A nanobody against a Thermoprotei nucleotidyltransferase domain protein

We start with a nanobody modelled against a largely helical face of its target, a nucleotidyltransferase domain-containing protein from Thermoprotei.

The target: MYSAFKYYSKPKGEVVSKLEKALRHEKNILLAIVFGSFVEFNKYRDIDLAVYTLRKDLGYLAKLSAKLELELGIPVDVVPIDEAPVTLRYKILTKGTVILERAEGIFEALLSQTLDELYILEHS

The starting nanobody: EVQLVESGGGLVQAGGSLRLFCAASGFILGNNLAAWLRQAPGKRREWVALILHNGRLLYADSVKDRFTISRDNAKNTVSLQMNSLKPEDTAIYFCAREIEEPRFLWGQGTQVTVSS

Here is the predicted structure of the unmutated complex.
């Protein structure tokens, strides 16, 4: 039963470097953040990648996911940050690892908006 | 029961400095997100400074290079060093700390008044 798993454990610095390199060629991606099990644990089954992009159609994101998986050999789930539920957006922005940031202020704006939403929810 | 208590506020002349402190009672919050917000009379509450779980610091443009947020995990406190204060910095300053994602514990606030 040992081989029914599909955990990956090595080495995160190398994986992050490959991700950043691949994403440099994606001119539509302004912010990229890895989160989930890749960040939280020593072993991971996939890479959760949150992106803020100029192009959000499902075709583009699916092609990006497939391209990254091919290049890394690890499944990559791509999530558009600004379309994620507020609680997931909060987790991504506060506990994820930023691997690409093309423009100053985008991260701060997304985080500020997310915190404002959480404040309103807590006080409603 | 559990609360955050701000201190260090007061009246200061423009150009002066103040250091605010935020202490959590009965809780050890460690590297949990810490933030300072402020609300001036007649204005919306705004985020001033944050320190994330990984130590990343963020500041509002209006306070950048003048304010410094820091976290002392051993004392379970967060502080805000405010330098080169301006009348526009007059506000009630609030501390916020994440206690359990995504819930926050909010302080009652401390008044900062900057006179010209």
């Amino acid at each position: 039963m040992y081989s029914a798993f599909k955990y990956y454990s090595k080495p995160k610095g190398e994986v992050v470097s490959k991700l950043e390199k691949a994403l440099r060629h994606e001119k539509n991606i302004l912010l990229a953040i890895v989160f989930g099990s890749f960040v939280e644990f020593n072993k991971y089954r996939d890479i959760d990648l949150a992106v803020y992009t100029l192009r959000k159609d499902l075709g583009y994101l699916a092609k990006l996911s497939a391209k990254l998986e091919l290049e890394l050999g690890i499944p990559v789930d791509v999530v558009p940050i600004d379309e994620a539920p507020v609680t997931l957006r909060y987790k991504i922005l506060t506990k994820g690892t930023v691997i690409l940031e093309r423009a100053e202020g985008i991260f701060e704006a997304l985080l500020s908006q997310t915190l404002d939403e959480l404040y309103i929810l807590e006080h409603s | 029961e559990v609360q955050l208590v701000e201190s260090g506020g007061g009246l200061v002349q423009a150009g002066g400095s103040l250091r605010l402190f935020c202490a959590a009672s009965g809780f050890i919050l460690g590297n949990n997100l810490a933030a300072w917000l402020r609300q001036a009379p007649g204005k919306r509450r705004e985020w001033v400074a944050l320190i994330l779980h990984n130590g990343r610091l963020l500041y509002a443009d209006s306070v950048k290079d003048r304010f410094t947020i820091s976290r002392d995990n051993a004392k379970n406190t967060v502080s805000l060093q405010m330098n080169s204060l301006k009348p526009e910095d007059t506000a009630i300053y609030f501390c916020a700390r994440e206690i359990e994602e995504p819930r926050f514990l909010w302080g009652q606030g401390t008044q900062v008044t900057v006179s010209s």

Numbering runs sequentially along each chain, not by an antibody scheme. The nanobody's CDR2 loop lies against the target's Phe107 and Leu115, its CDR3 loop sits around Tyr90 and Lys95, and its framework reaches Tyr119. All structures here are computed rather than measured, so every effect on binding is a prediction. Each step makes swaps in the nanobody and is compared with the reference, the best design so far.

We first put isoleucine in place of Glu98 and tyrosine in place of Glu101. Both glutamates lie against the target's Tyr90 and form salt bridges with its Lys95, and Glu98 also hydrogen-bonds to Tyr90. Predicted affinity is far lower, and no reliable pose emerges. Leaving the lysine without its acidic partners is a likely cause.

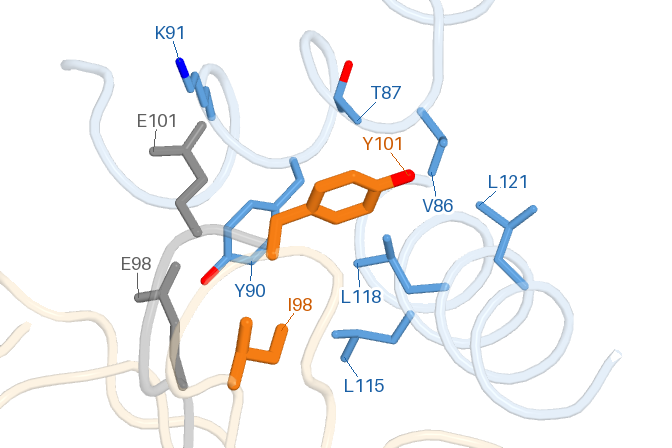
Isoleucine at 98 and tyrosine at 101 near the target's Tyr90 and Lys91, with old side chains gray, new ones orange and target residues blue. Only one of the repeated predictions is pictured each time, with dashes for its possible hydrogen bonds; a bond that most other predictions lack is treated as absent in the text.

Next comes asparagine in place of Ile28, a CDR1 residue with no lasting hold on the target. Predicted binding is about the same, so the reference stays. The asparagine makes no stable contact either, which probably explains the indifference.

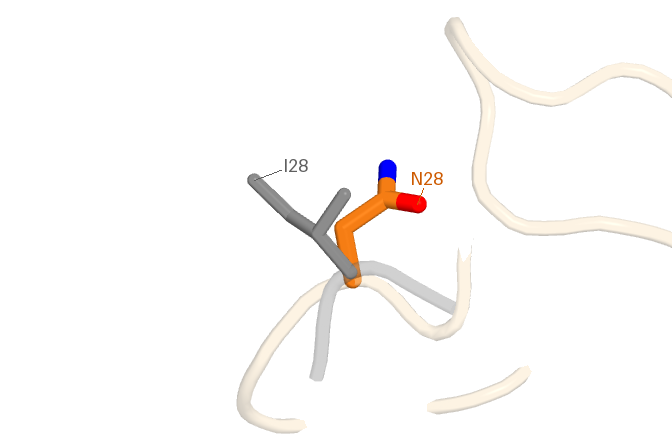
Asparagine in place of Ile28, with no target residue near enough to draw.

Now we try aspartate in place of both Leu58 and Pro102. The leucine rests on the target's Phe107 and Glu108, the proline on its Thr87, Tyr90 and Leu118. This variant is predicted to bind more weakly, and its placement is uncertain. Either swap could be responsible, since each brings charge to a largely nonpolar contact.

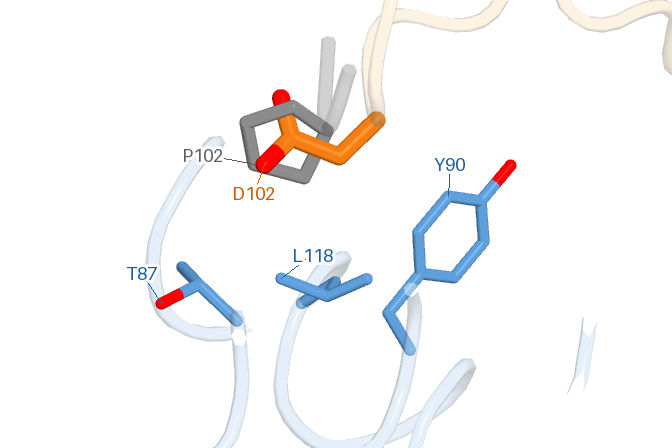
Aspartate in place of Pro102, near the target's Thr87, Tyr90 and Leu118.

The next step has phenylalanine in place of Leu33, which touches the target's Thr94, and arginine in place of Glu101, a partner of its Lys95. The result is a much poorer predicted binder with no dependable pose. Arginine would bring positive charge toward the target's Lys91 and Lys95, and the ring at 33 may be too bulky.

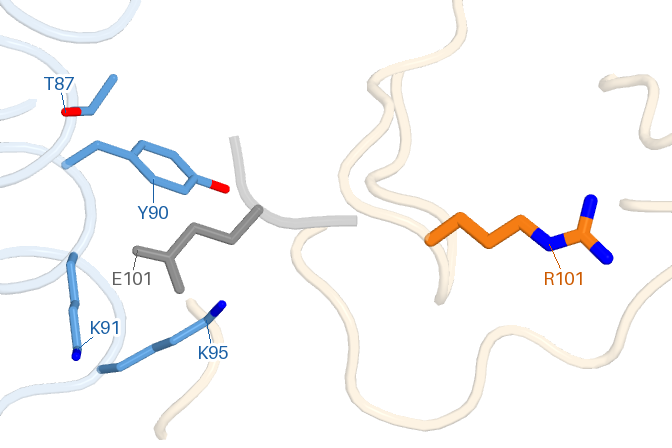
Arginine in place of Glu101, laid onto the earlier design's pose beside the target's Tyr90, Lys91 and Lys95.

Consider leucine in place of Glu98 and glutamine in place of Glu101, the residues that pair with the target's Lys95. These swaps are expected to hurt badly, and the complex cannot be placed with confidence. Glutamine keeps glutamate's shape without its charge, so charge plausibly matters, although leucine also gives up the hydrogen bond to the target's Tyr90.

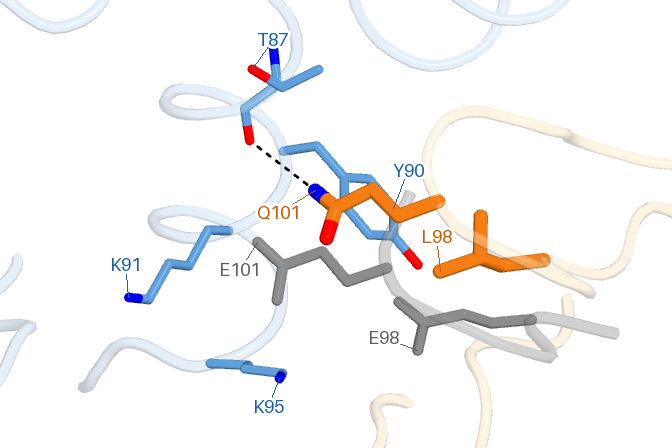
Leucine at 98 and glutamine at 101, near the target's Tyr90, Lys91 and Lys95.

We turn to isoleucine in place of Leu33 and tyrosine in place of Leu50. The leucines touch the target's Thr94 and Leu115, respectively. This design is predicted to bind more tightly and becomes the reference. Ile33 adds contact with the target's Tyr90, while Tyr50 spans its Leu111 and Leu115 and hydrogen-bonds to Ser112. The broader coverage may outweigh losses elsewhere, including the salt bridge from the nanobody's Glu98, but we cannot credit either swap alone.

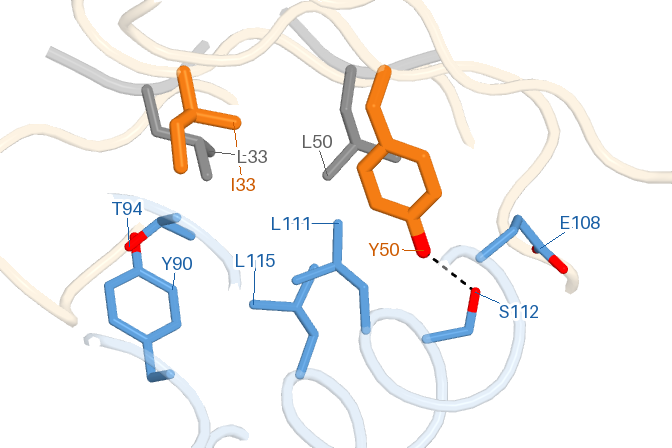
Isoleucine at 33 and tyrosine at 50, with the target's Tyr90, Thr94, Leu111, Ser112 and Leu115.

From there we take valine in place of Arg56 and alanine in place of Arg103. Arg56 lies on the target's Phe107 and forms a salt bridge with the target's own Glu101, while Arg103 only grazes its Glu122. Predicted affinity is much lower, with no trustworthy pose. Arg56 has more to lose, making its removal the likelier cause.

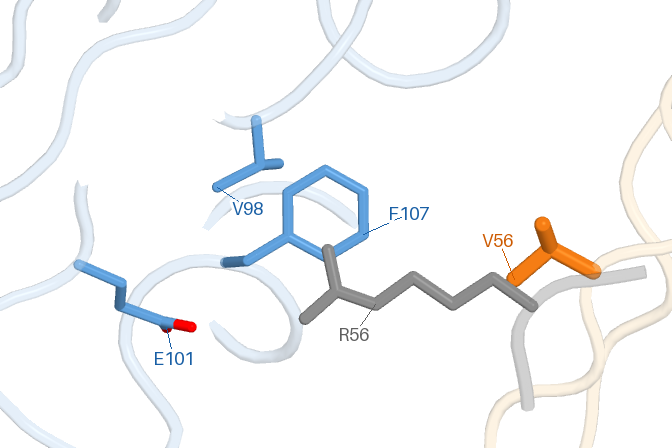
Valine in place of Arg56, near the target's Val98, Glu101 and Phe107.

Now comes phenylalanine in place of Leu58, which sits against the target's Phe107. The swap is expected to hurt. The new ring meets the target's Glu108 instead, and despite some gains elsewhere, the nanobody's Trp47 loses touch with the target's Ser112. Leucine's smaller, branched shape seems to fit this spot better.

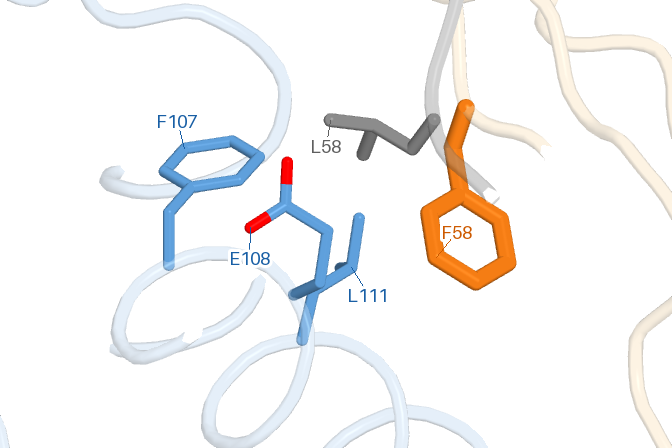
Phenylalanine in place of Leu58, beside the target's Phe107, Glu108 and Leu111.

Another step puts leucine in place of Ile33 and proline in place of Phe104. Both old residues touch the target's Tyr90, with Ile33 also on Thr94 and Phe104 on Leu115. The variant is predicted to bind far more weakly, and its pose is unresolved. Since the starting design accommodates leucine at 33, suspicion falls on proline, which removes an aromatic ring and constrains the CDR3 backbone.

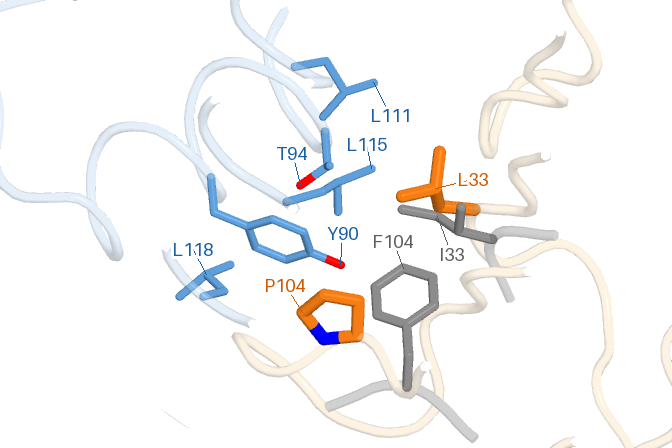
Leucine at 33 and proline at 104, near the target's Tyr90, Thr94 and Leu115.

Then we try leucine in place of His53, a CDR2 residue that in this reference just brushes the target's Thr94. It gives a far poorer predicted binder that settles into no clear position. So light a contact does not explain the loss, though the loop's shape may be sensitive here.

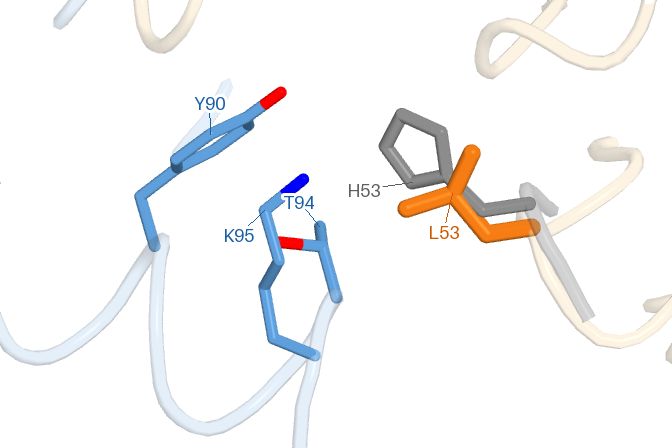
Leucine in place of His53, near the target's Tyr90, Thr94 and Lys95.

Next we have proline in place of that same His53, with leucine in place of Tyr50, which contacts the target's Leu111, Ser112 and Leu115. Predicted affinity is higher, and this becomes the reference. Leu50 keeps only the Leu115 contact, and Pro53 settles against the target's Lys95. Nearby, the nanobody's Leu52 gains the target's Thr94 and Leu111, and its Arg56 gains a salt bridge with Glu108. Proline may hold CDR2 in a favorable shape, though the swaps are not tested separately.

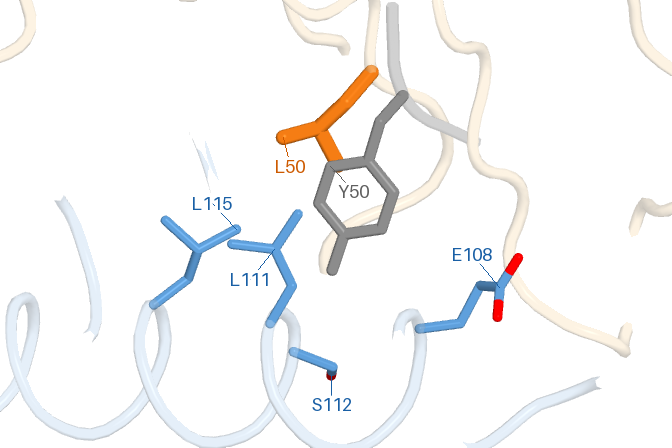
Leucine in place of Tyr50, with the target's Leu111, Ser112 and Leu115.

Take aspartate in place of both Leu58 and Phe104. The leucine now covers the target's Phe107, Glu108 and Leu111, and the phenylalanine rests on its Tyr90. The pair is expected to hurt severely, and no convincing pose is found. Both swaps trade hydrophobic packing for a charge that is costly to bury, and Asp58 may also be repelled by the target's Glu108.

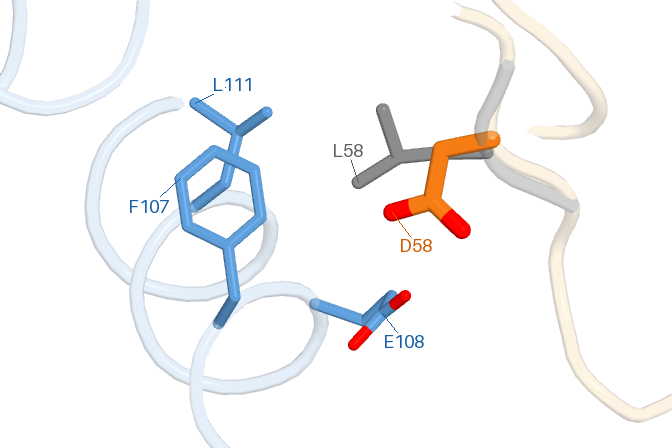
Aspartate in place of Leu58, laid onto the earlier design's pose near the target's Phe107, Glu108 and Leu111.

We move to tyrosine in place of Ile33, which touches the target's Thr94. Predicted affinity is far lower, and the modelled placement is unreliable. Together with the earlier phenylalanine variant, this suggests too little room for an aromatic ring.

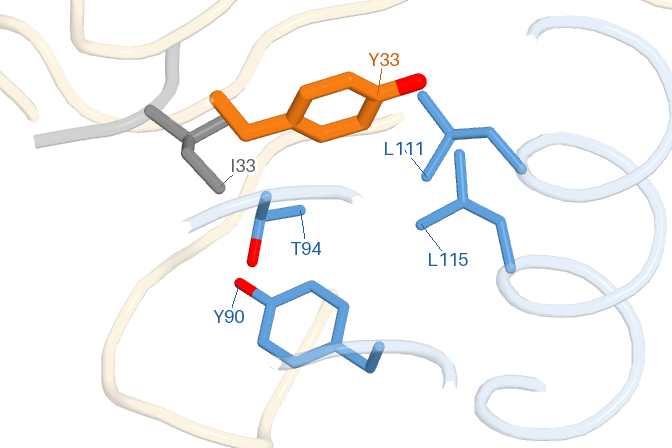
Tyrosine in place of Ile33, among the target's Tyr90, Thr94, Leu111 and Leu115.

At the same contact with the target's Thr94, we try threonine in place of Ile33. This is a better predicted binder and our new reference. Thr33 only skims the target's Tyr90 and Thr94, but the nanobody's Phe104 regains contact with the target's Leu115. A smaller side chain may let its neighbors seat more closely.

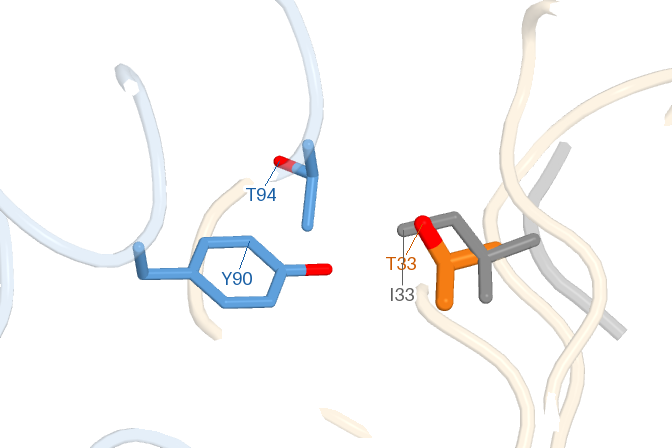
Threonine in place of Ile33, beside the target's Tyr90 and Thr94.

Now we combine asparagine in place of Ile28 with phenylalanine in place of Leu29. Neither old residue keeps in contact with the target. The design is predicted to bind more tightly and takes over as the reference. The new residues form no lasting contact either, so the interface offers no explanation. Asparagine alone was neutral in the starting design, which hints at a role for Phe29, perhaps in shaping CDR1.

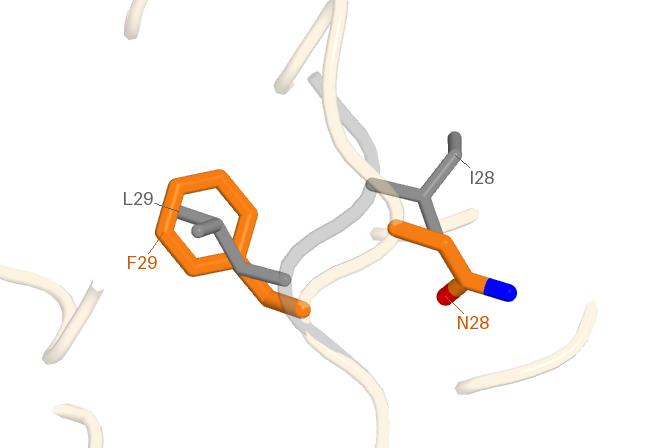
Asparagine at 28 and phenylalanine at 29, with no target residue within drawing range.

We then put valine in place of Pro53 and tyrosine in place of Phe104. The proline touches the target's Thr94 and Lys95, the phenylalanine its Tyr90 and Leu115. This variant is predicted to bind much more weakly. Val53 keeps only Lys95, while Tyr104 stays on Tyr90 and gains a hydrogen bond to it, but leaves Leu115. The new bond apparently cannot repay the lost packing or loop rigidity, and either swap may be responsible.

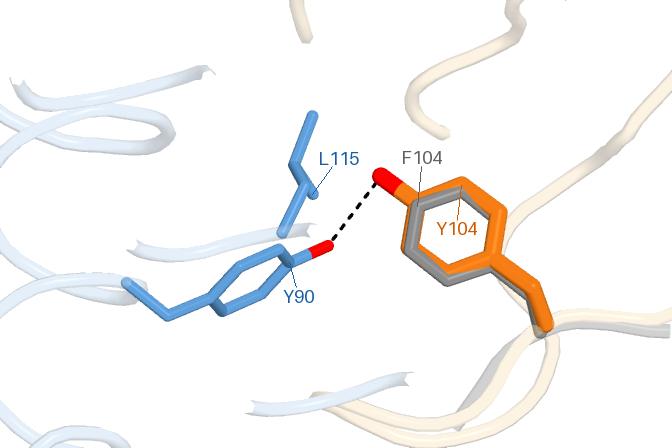
Tyrosine in place of Phe104, with the target's Tyr90 and Leu115.

The best design overall therefore carries Asn28, Phe29, Thr33 and Pro53, with position 50 back to leucine. It is a far better predicted binder than the start, and its interface is modelled with confidence.

Its sequence: EVQLVESGGGLVQAGGSLRLFCAASGFNFGNNTAAWLRQAPGKRREWVALILPNGRLLYADSVKDRFTISRDNAKNTVSLQMNSLKPEDTAIYFCAREIEEPRFLWGQGTQVTVSS

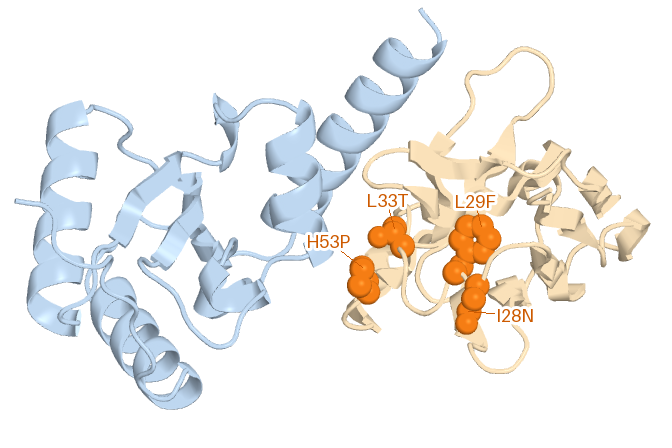
The whole final complex, with the target pale blue, the nanobody pale orange and the side chains that differ from the start as orange spheres.

So what does this target want? The predictions favor a hydrophobic center with complementary charges around it. The nanobody's Leu50, Leu52, Leu58 and Trp47 cover the target's Phe107, Leu111 and Leu115, while its Pro102 and Phe104 sit around the target's Tyr90. Glutamates at nanobody positions 98 and 101 meet the target's Lys95, and Arg56 meets the target's Glu101 and Glu108. From the framework, Arg45 and Trp106 hold the target's Tyr119 and Lys64 pairs with its Glu104, though none of these is varied here.

The predictions also favor a small residue such as threonine at nanobody position 33 and, less separably, proline at 53 and asparagine with phenylalanine at 28 and 29. They argue against aromatic rings at 33 or 58 and leucine at 53. On the evidence of paired swaps, they also disfavor aspartate in the hydrophobic contacts, replacing Phe104, and removing the charges at 56, 98 and 101.